The target was an IrrE N-terminal-like domain-containing protein from Eubacteriales, possibly a single domain of it.

Target sequence (residues written without a prefix): MNIPEIVRIGGVKYEVRYEEGLNNGTSLAYGHIDYDKTMIRLAPGLQSKQGECKTLLHEILHGVSKHFDLEIENDENTIDALARGLYMVIVDNPEMFGVVPQL

Starting antibody Fv (heavy chain H: and light chain L:, each numbered sequentially): VH: QVQLQESGPGLVKPSETLSVTCTVSGGSDSGSPEAWGWIRQPPGKGLEWIGSIFTEGGTLYNPSLKSRVTISVDTSKNQFSLKLSSVTAADTAVYYCARVKLHEDRPGQTVTPLSFDHWGQGTLVTVSS VL: DIQMTQSPSTLSASVGDSVTITCRASQSVDIYVAWYQQKPGKAPKLLIYKTSSLQSGVPSRFSGSGSGTEFTLTISSLQPDDFATYYCQQFYNNAFTFGQGTKLEIK

Backbone model:
């Protein structure tokens, strides 16, 4: 799975950018979604490519939850569990999620 | 157990680049993030963090040194290296490499650098004409 | 940036005493503090991490506590081996910072 430059969530374009030194003060953050600037930020060089893909999906689920005013948007544990679960479904079922067989 | 060993030049002339390498042995074999740091201590003085590097290449630098510091990792040799440019006598110190102790309260979301739990023995680098 | 200021700079004590070294943060934020022991000519040794967690192999007479702006290392029943220099350290906003050190001397 590649990291795209833009992700569309509910008709809104979110720019995906790498940001050095992304943090919340005491901890380094792997990712962040900024609703006001319509931006998803990813920390470079802290984790593997697979880790970055899971982090991007985590932020996308925040965006989806925000778009539909879901209360789980404020529940990081639920968002993380869904992100990890959906990542495995996507990787294990690629024909369902994007690759069209050549006919 | 992790063991770290610094290798450095001993003597560097002013305005040149100081280069120190840390060799890591006894390795970590987990899928968890790993990070390494450089700390220096001028003779008779306290400890100063220079910077750190994650195995995946991400770096953190002391803001007071950032313009002169480059830290790199070579995973094929189990080494990470420090380069400090444009040195002066103030850069004379014992240079230590160390492993960063990382804490993941929520794996995949944040990582917290806590401390340096394993240190090399240090190598003295003197900046003198 | 958070600065860490240790007190006292030098502490004189006798074997068997209990002593406390204080490290004060310049801001009241939720940080973790580590404590190190260093003897002349040797690398620092981690004693306490995450404010109060004892590093493996460190005697239980060492303890750490604190929150907010004030953090302490306590050494109960001092042994001859405990006379050394002690440093605190924190991580905040992408930077590690050490205190300036406290020298513990035999009285």
């Amino acid at each position: 799975m590649n990291i795209p430059e833009i992700v569309r969530i509910g008709g809104v374009k979110y720019e995906v950018r790498y940001e050095e030194g992304l943090n919340n003060g005491t901890s380094l953050a792997y990712g962040h979604i900024d609703y006001d600037k319509t931006m998803i930020r990813l920390a470079p060089g802290l984790q593997s490519k697979q880790g970055e893909c899971k982090t991007l999906l985590h932020e996308i689920l925040h965006g989806v939850s925000k778009h539909f005013d879901l209360e789980i948007e404020n529940d990081e544990n639920t968002i993380d569990a869904l992100a990890r679960g959906l990542y495995m479904v996507i990787v294990d079922n690629p024909e369902m999620f994007g690759v069209v067989p050549q006919l | 157990q992790v063991q770290l060993q610094e290798s450095g030049p001993g003597l560097v002339k002013p305005s040149e680049t100081l280069s120190v390498t840390c060799t890591v042995s006894g390795g970590s074999d987990s899928g968890s993030p790993e990070a390494w740091g450089w700390i220096r201590q001028p003779p008779g003085k306290g400890l100063e963090w220079i910077g750190s590097i994650f195995t995946e290449g991400g770096t953190l630098y002391n803001p007071s040194l950032k313009s002169r510091v480059t830290i790199s990792v070579d995973t094929s040799k189990n080494q990470f290296s420090l380069k400090l440019s444009s040195v002066t006598a103030a850069d004379t110190a014992v240079y230590y490499c160390a492993r960063v102790k990382l804490h993941e309260d929520r794996p995949g979301q944040t990582v917290t650098p806590l401390s340096f739990d394993h240190w090399g023995q240090g190598t003295l680098v003197t900046v003198s004409s | 940036d958070i600065q860490m200021t240790q007190s006292p700079s030098t502490l004189s004590a006798s074997v068997g005493d209990s002593v406390t070294i204080t490290c004060r943060a310049s801001q009241s934020v939720d940080i973790y503090v580590a404590w190190y022991q260093q003897k002349p000519g040797k690398a620092p040794k981690l004693l306490i991490y995450k404010t109060s967690s004892l590093q493996s192999g460190v005697p239980s007479r060492f303890s750490g506590s604190g929150s907010g702006t004030e953090f302490t290392l306590t050494i109960s029943s001092l042994q001859p081996d405990d006379f050394a220099t002690y440093y605190c350290q924190q991580f905040y906003n992408n930077a590690f910072t050490f205190g300036q050190g406290t020298k513990l001397e035999i009285k």

All structures and outcomes here came from computational predictions of the interface, and none was measured.

## Candidate 1

The first substitutions were H:F54->Y, H:Q109->W and L:N93->H. In CDR-H2, H:F54 rested on target L28 and L46. H:Q109 in CDR-H3 lay against H58 and paired backbones with Y30, while L:N93 in CDR-L3 hydrogen-bonded to N23 and the G25 backbone.

Predicted affinity was lower than for the start, which remained the working design. H:Y54 kept both leucines and H:W109 spread onto K54, D80 and R84, but L:H93 lost the N23 bond. That loss, or a hydroxyl beside the leucines, may have outweighed the wider contact.

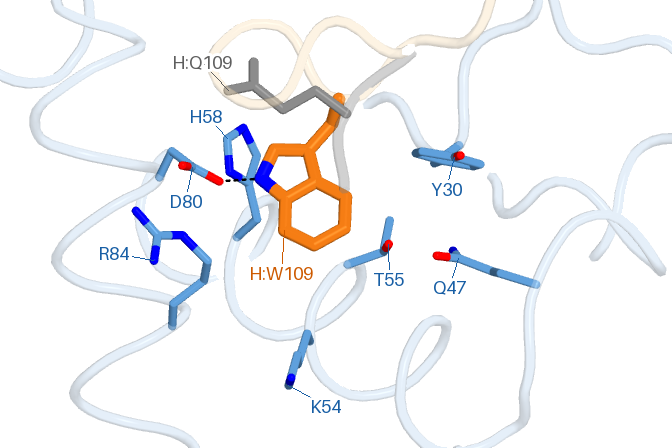
H:Q109->W near Y30, K54, H58, D80 and R84, with the old side chain gray, the new one orange and the target blue. Here and below, any dashes link polar atoms that lie close in one sampled model; only those that persist from model to model count as bonds in the text.

## Candidate 2

Next came H:F54->V, H:G57->N and H:T110->F. H:F54 bridged the two leucines, H:G57 grazed G45, and H:T110 sat against S27.

This combination was predicted to bind far worse. H:F110 added A29, but the short H:V54 no longer reached L46. H:N57 met L46 instead, and neighbouring H:E56 came away from G45, L46 and Q47, suggesting that CDR-H2 had been unseated.

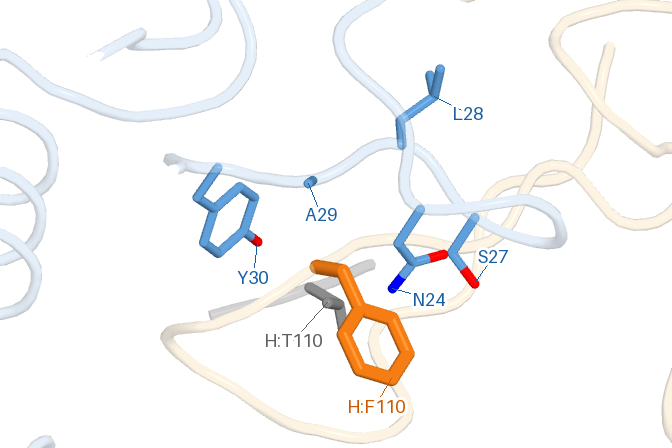
H:T110->F beside target S27, L28 and A29.

## Candidate 3

H:F54->W was paired with H:L60->V. Both original side chains touched L28, and H:F54 also reached L46.

The pair underperformed in silico. H:W54 still covered both leucines, whereas H:V60 fell short of the target and the bond from L:N93 to N23 disappeared. Thinner hydrophobic cover around L28 was one plausible cost, the larger ring another.

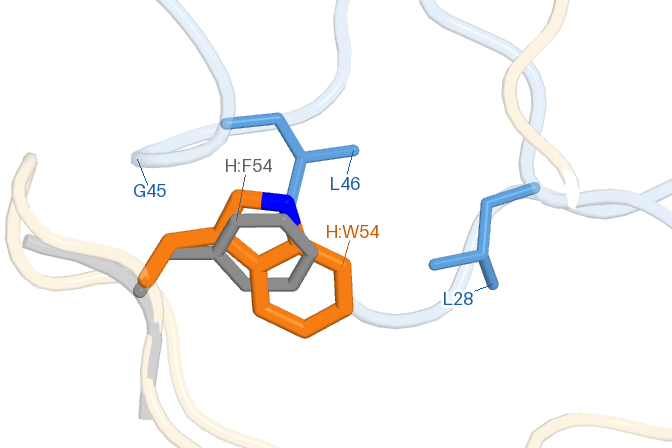
H:F54->W with target L28, G45 and L46.

## Candidate 4

This candidate combined H:F54->P, H:R106->P and H:T110->E, replacing the ring on L28 and L46, a CDR-H3 arginine that brushed E76, and the threonine against S27.

By the model, it was far less likely to bind. The complex was too uncertain for its contacts to be read. Proline restricts the backbone and lacks an amide hydrogen, so either loop might have been distorted.

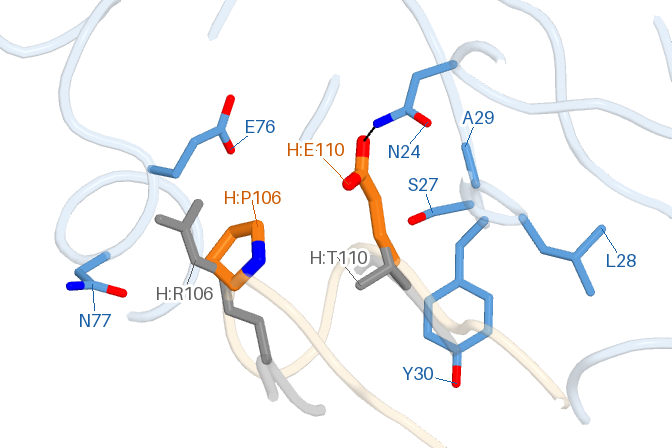
H:T110->E and H:R106->P with target S27, A29, E76 and N77.

## Candidate 5

Here the substitutions were H:E56->H and L:I31->T. H:E56 ran along the target loop from G45 to S48, and L:I31 in CDR-L1 only skimmed T26.

Both together were predicted to be tolerated, without a gain, so the working design stayed. H:H56 held G45, Q47 and S48 but not L46, and L:T31 settled against T26. The negative charge at H:56 appeared dispensable.

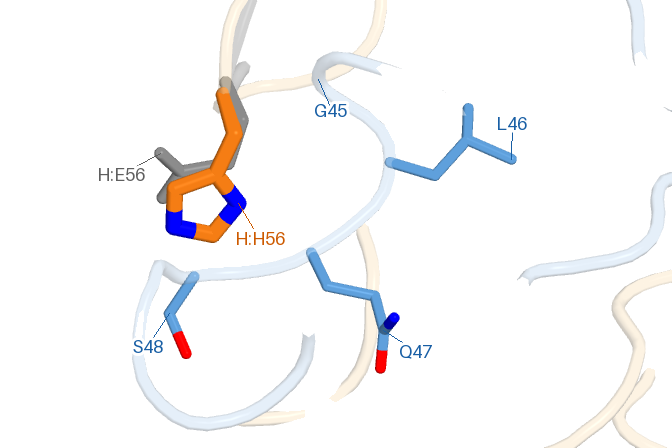
H:E56->H along target G45, L46, Q47 and S48.

## Candidate 6

H:F54->L and H:G57->A changed the ring spanning L28 and L46 and the glycine at the edge of G45.

Predicted affinity fell sharply. H:L54 hardly reached either leucine, H:A57 pressed on L46, H:E56 lost L46 and Q47, and the backbone bond from H:G58 to G45 broke. As in candidate 2, losing the ring coincided with adding a side chain at H:57, and either could have displaced the loop.

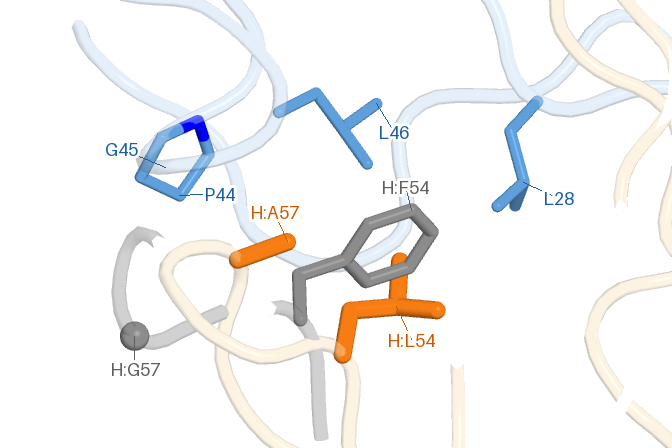
H:F54->L and H:G57->A near target L28, G45 and L46.

## Candidate 7

H:R106->Y was tested with L:F91->P. The arginine had marginal contact with E76, and the CDR-L3 phenylalanine leaned on L28.

The model predicted worse binding. H:Y106 found no lasting partner, and L:P91 left L28 and merely brushed T26. L:N93 lost its bond to N23 and L:N94 its hold on G21, so proline may have reshaped CDR-L3.

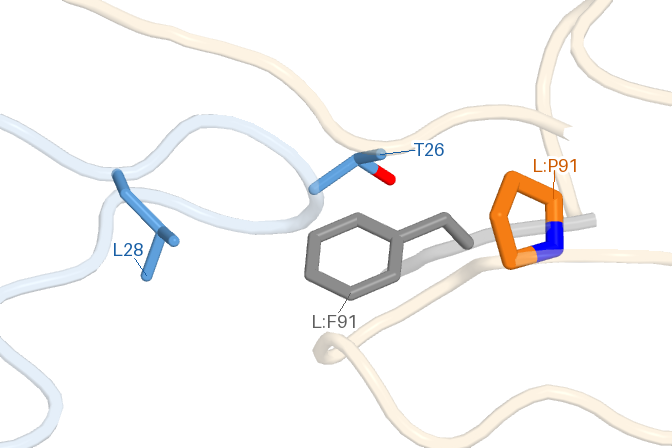
L:F91->P with target T26 and L28.

## Candidate 8

Both substitutions lay in CDR-H2: H:E56->R and H:G58->L. The glutamate followed G45 through S48, while the glycine offered only a backbone hydrogen bond to G45.

This candidate outperformed the start in silico and became the working design. H:R56 covered the same stretch as before. H:L58 preserved the backbone bond and added contact with E20, L28 and L46, and L:D30 gained a backbone bond with T26. Extra hydrophobic burial could have helped, as could a positive charge facing a target rich in acidic residues.

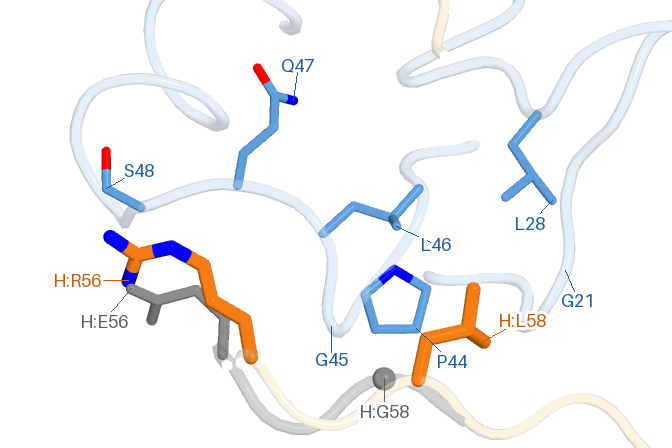
H:E56->R and H:G58->L with target L28 and the P44 to S48 loop.

## Candidate 9

In the light chain, L:D30->W and L:Y92->T replaced the residue newly bonded to T26 and an aromatic ring lying over G25.

The change was predicted to be damaging and was dropped. Neither new residue stayed in contact with the target. Glycine leaves its backbone exposed for a flat ring to cover, a job for which threonine was probably too small.

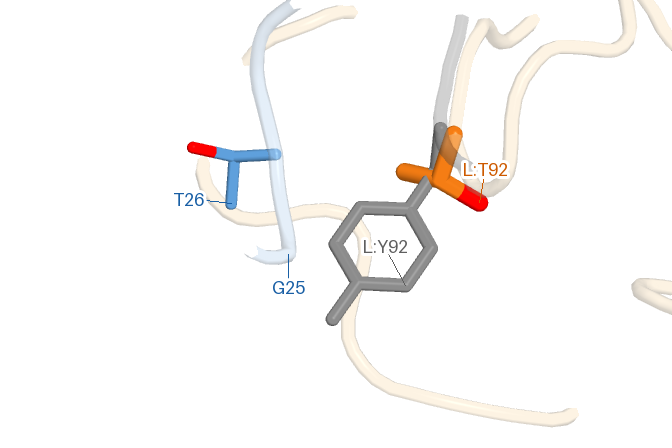
L:Y92->T beside target G25 and T26.

## Candidate 10

H:P113->L came with L:V29->A. The CDR-H3 proline touched L28, while the CDR-L1 valine had no persistent target contact.

Predicted affinity was higher, and both substitutions entered the working design. H:L113 stayed on L28, and L:A29 came just within reach of T26. Elsewhere, H:P107 now met E76 and N77 and H:E104 leaned on Y30, although a few other CDR-H3 contacts faded. Removing the proline may have let the loop settle differently, but its effect was not isolated.

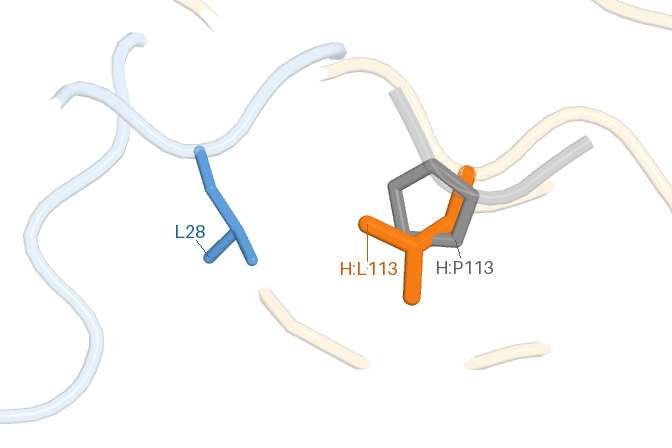
H:P113->L against target L28.

## Candidate 11

The next pair was H:Q109->H and L:N94->L. By now H:Q109 hydrogen-bonded to T55, D80 and the Y30 backbone and lay against H58. L:N94 bonded to N23 and the G21 backbone.

Predicted binding was about the same, and neither substitution was kept. H:H109 retained the glutamine's bonds and added one to H58, while L:L94 touched G21 and N23 without bonding. Either both swaps mattered little, or a gain offset a loss.

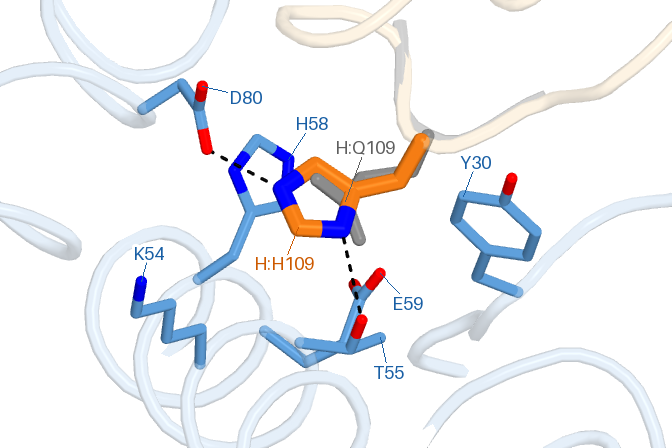
H:Q109->H among target Y30, T55, H58 and D80.

## Candidate 12

H:L58->G restored the original glycine, alongside L:Y92->W. The leucine had contacted L28, G45 and L46, and the tyrosine covered G25 and T26.

In silico, this candidate drew level with the working design without replacing it. H:G58 kept the G45 backbone bond, H:L60 returned to L28, and L:W92 covered the same residues as tyrosine. The leucine at H:58 thus looked optional, hinting that H:R56 had contributed in candidate 8, unless tryptophan masked a loss here.

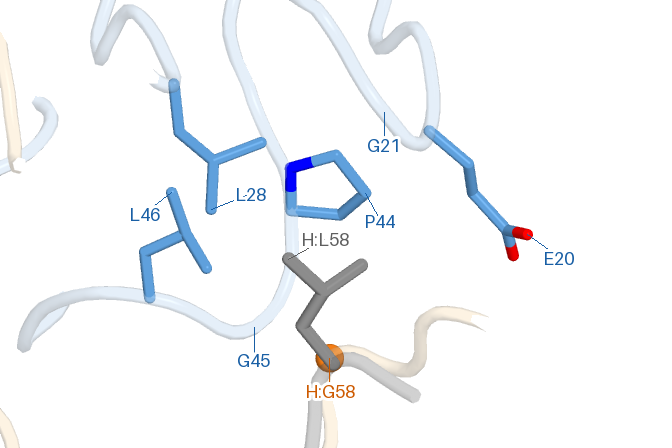
H:L58->G near target E20, L28, G45 and L46.

## Candidate 13

H:L58->P and H:P107->L altered the residue that touched L28 and L46 and paired with the G45 backbone, along with the proline resting on E76 and N77.

The result was predicted to be severely damaging. H:P58 touched only G45 and lost the hydrogen bond, H:R56 left L46, and H:L107 shifted to N77 and D80. Glycine and leucine had both supported that bond, so proline's lack of an amide hydrogen was a likely factor.

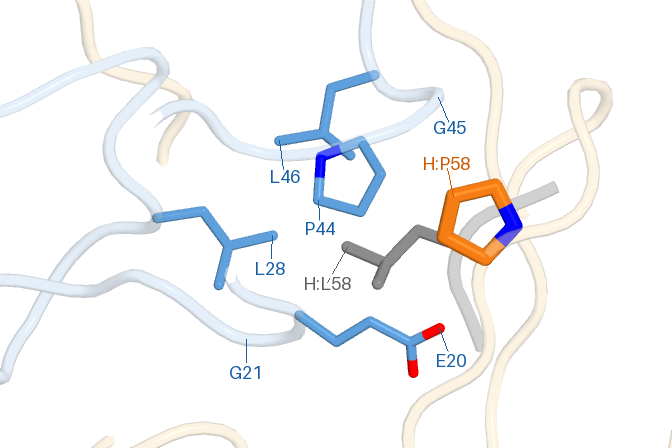
H:L58->P with target L28, P44, G45 and L46.

## Candidate 14

Within CDR-H3, H:K101->R changed a residue with no regular target contact, and H:P107->H replaced the proline on E76 and N77.

This version was less likely to bind, by the model. H:R101 remained clear of the target. H:H107 traded E76 for a hydrogen bond to D80, while H:Q109 lost its close fit against T55. Proline's rigidity may have been worth more than the new bond.

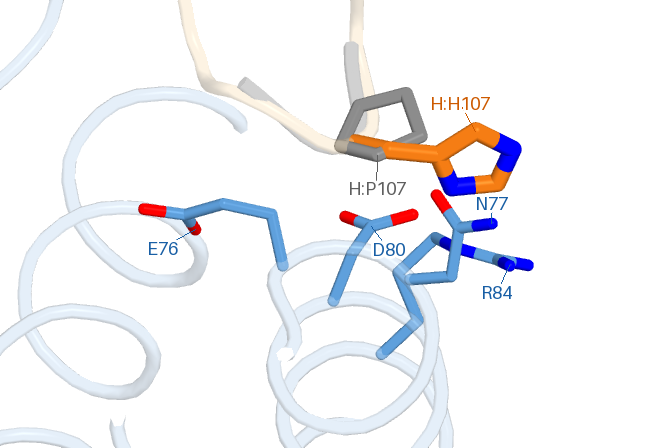
H:P107->H near target E76, N77, D80 and R84.

## Candidate 15

H:R56->S and H:P107->Q replaced the long side chain along G45 to S48 and, again, the proline against E76 and N77.

The candidate was predicted to bind worse. H:S56 bonded to the G45 backbone and touched L46 but could not reach Q47 or S48. H:Q107 moved from E76 toward D80, just as leucine and histidine had. Either loss could have accounted for the decline.

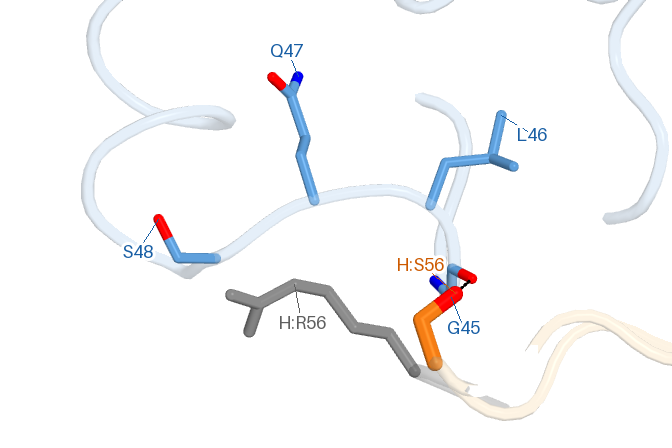
H:R56->S beside target G45, L46, Q47 and S48.

## Candidate 16

This candidate carried H:G108->L, L:Y32->E and L:S53->T. H:G108 only grazed E76, L:Y32 touched T26, and L:S53 in CDR-L2 stood away from the target.

The set was predicted to be advantageous and became the working design. H:L108 lay against the helical E76, and H:V111 shifted its side-chain contact from L28 to Y30. Neither new light-chain residue engaged the target. Leucine covering the aliphatic part of E76 was the most direct explanation, though indirect light-chain effects remained possible.

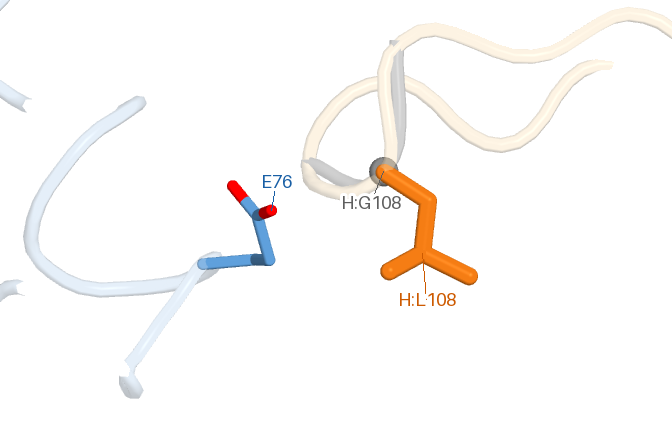
H:G108->L next to target E76.

## Candidate 17

H:L108->V and L:D30->E modified the leucine on E76 and an aspartate that by now only skimmed T26.

Predicted affinity was essentially unchanged, and the working design stood. H:V108 still met E76, and L:E30 remained peripheral. A smaller aliphatic side chain seemed sufficient at H:108.

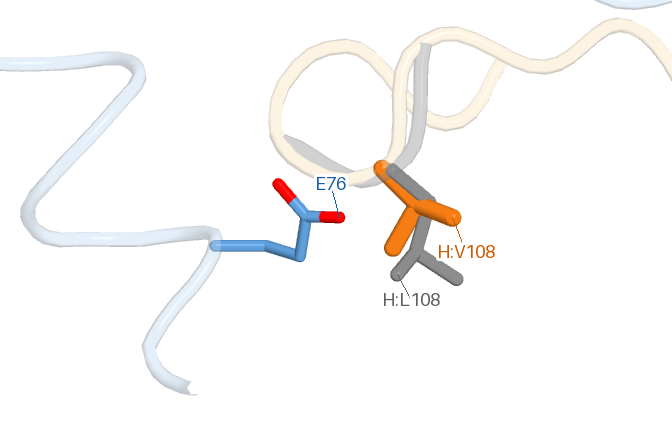
H:L108->V next to target E76.

## The final design

Candidate 16 was the best overall. It carried H:E56->R, H:G58->L, H:G108->L, H:P113->L, L:V29->A, L:Y32->E and L:S53->T, and was predicted to bind far better than the start, with a confidently modelled interface.

Final sequence: VH: QVQLQESGPGLVKPSETLSVTCTVSGGSDSGSPEAWGWIRQPPGKGLEWIGSIFTRGLTLYNPSLKSRVTISVDTSKNQFSLKLSSVTAADTAVYYCARVKLHEDRPLQTVTLLSFDHWGQGTLVTVSS VL: DIQMTQSPSTLSASVGDSVTITCRASQSADIEVAWYQQKPGKAPKLLIYKTSTLQSGVPSRFSGSGSGTEFTLTISSLQPDDFATYYCQQFYNNAFTFGQGTKLEIK

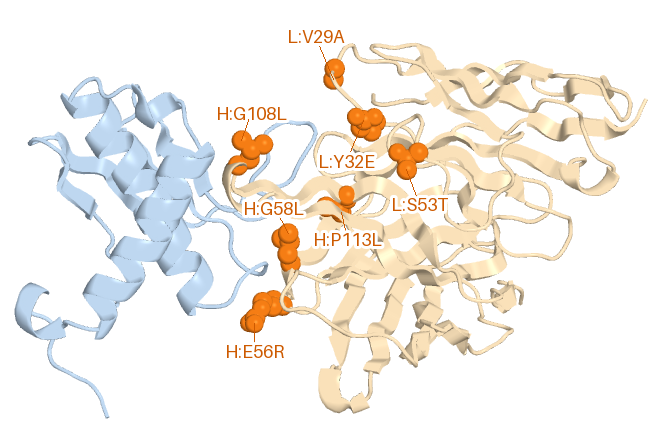
The whole final complex, with the target pale blue, the binder pale orange and the side chains that differ from the start as orange spheres.

## What this target wants

The predictions favored hydrophobic cover for L28 and L46, supplied by H:F54 with H:L58 and H:L113 alongside. Every candidate that replaced H:F54 fared worse, especially with non-aromatic residues, although other substitutions always came too. The G45 to S48 loop suited a far-reaching side chain such as arginine at H:56, glycine at H:57, and a backbone at H:58 able to bond to G45.

CDR-H3 held the target through backbone pairing of H:Q109 with Y30 and H:V111 with L28, supported by hydrogen bonds from H:E104 to Y30 and H:T112 to S27. The modelled interface accepted polar glutamine or histidine at H:109, beside T55, H58 and D80. Against the E76 and N77 helix, it favored proline at H:107 and leucine or valine at H:108. In the light chain, it favored an aromatic at L:92 over G25 and T26, with L:N93 and L:N94 following the loop from G21 to G25.

The predictions argued against new prolines in the contacting loops, side chains at H:57, and small residues at H:54, H:56 or L:92. All of this rested on grouped substitutions, so single-position preferences remained inferences, and extra contacts did not reliably mean higher predicted affinity.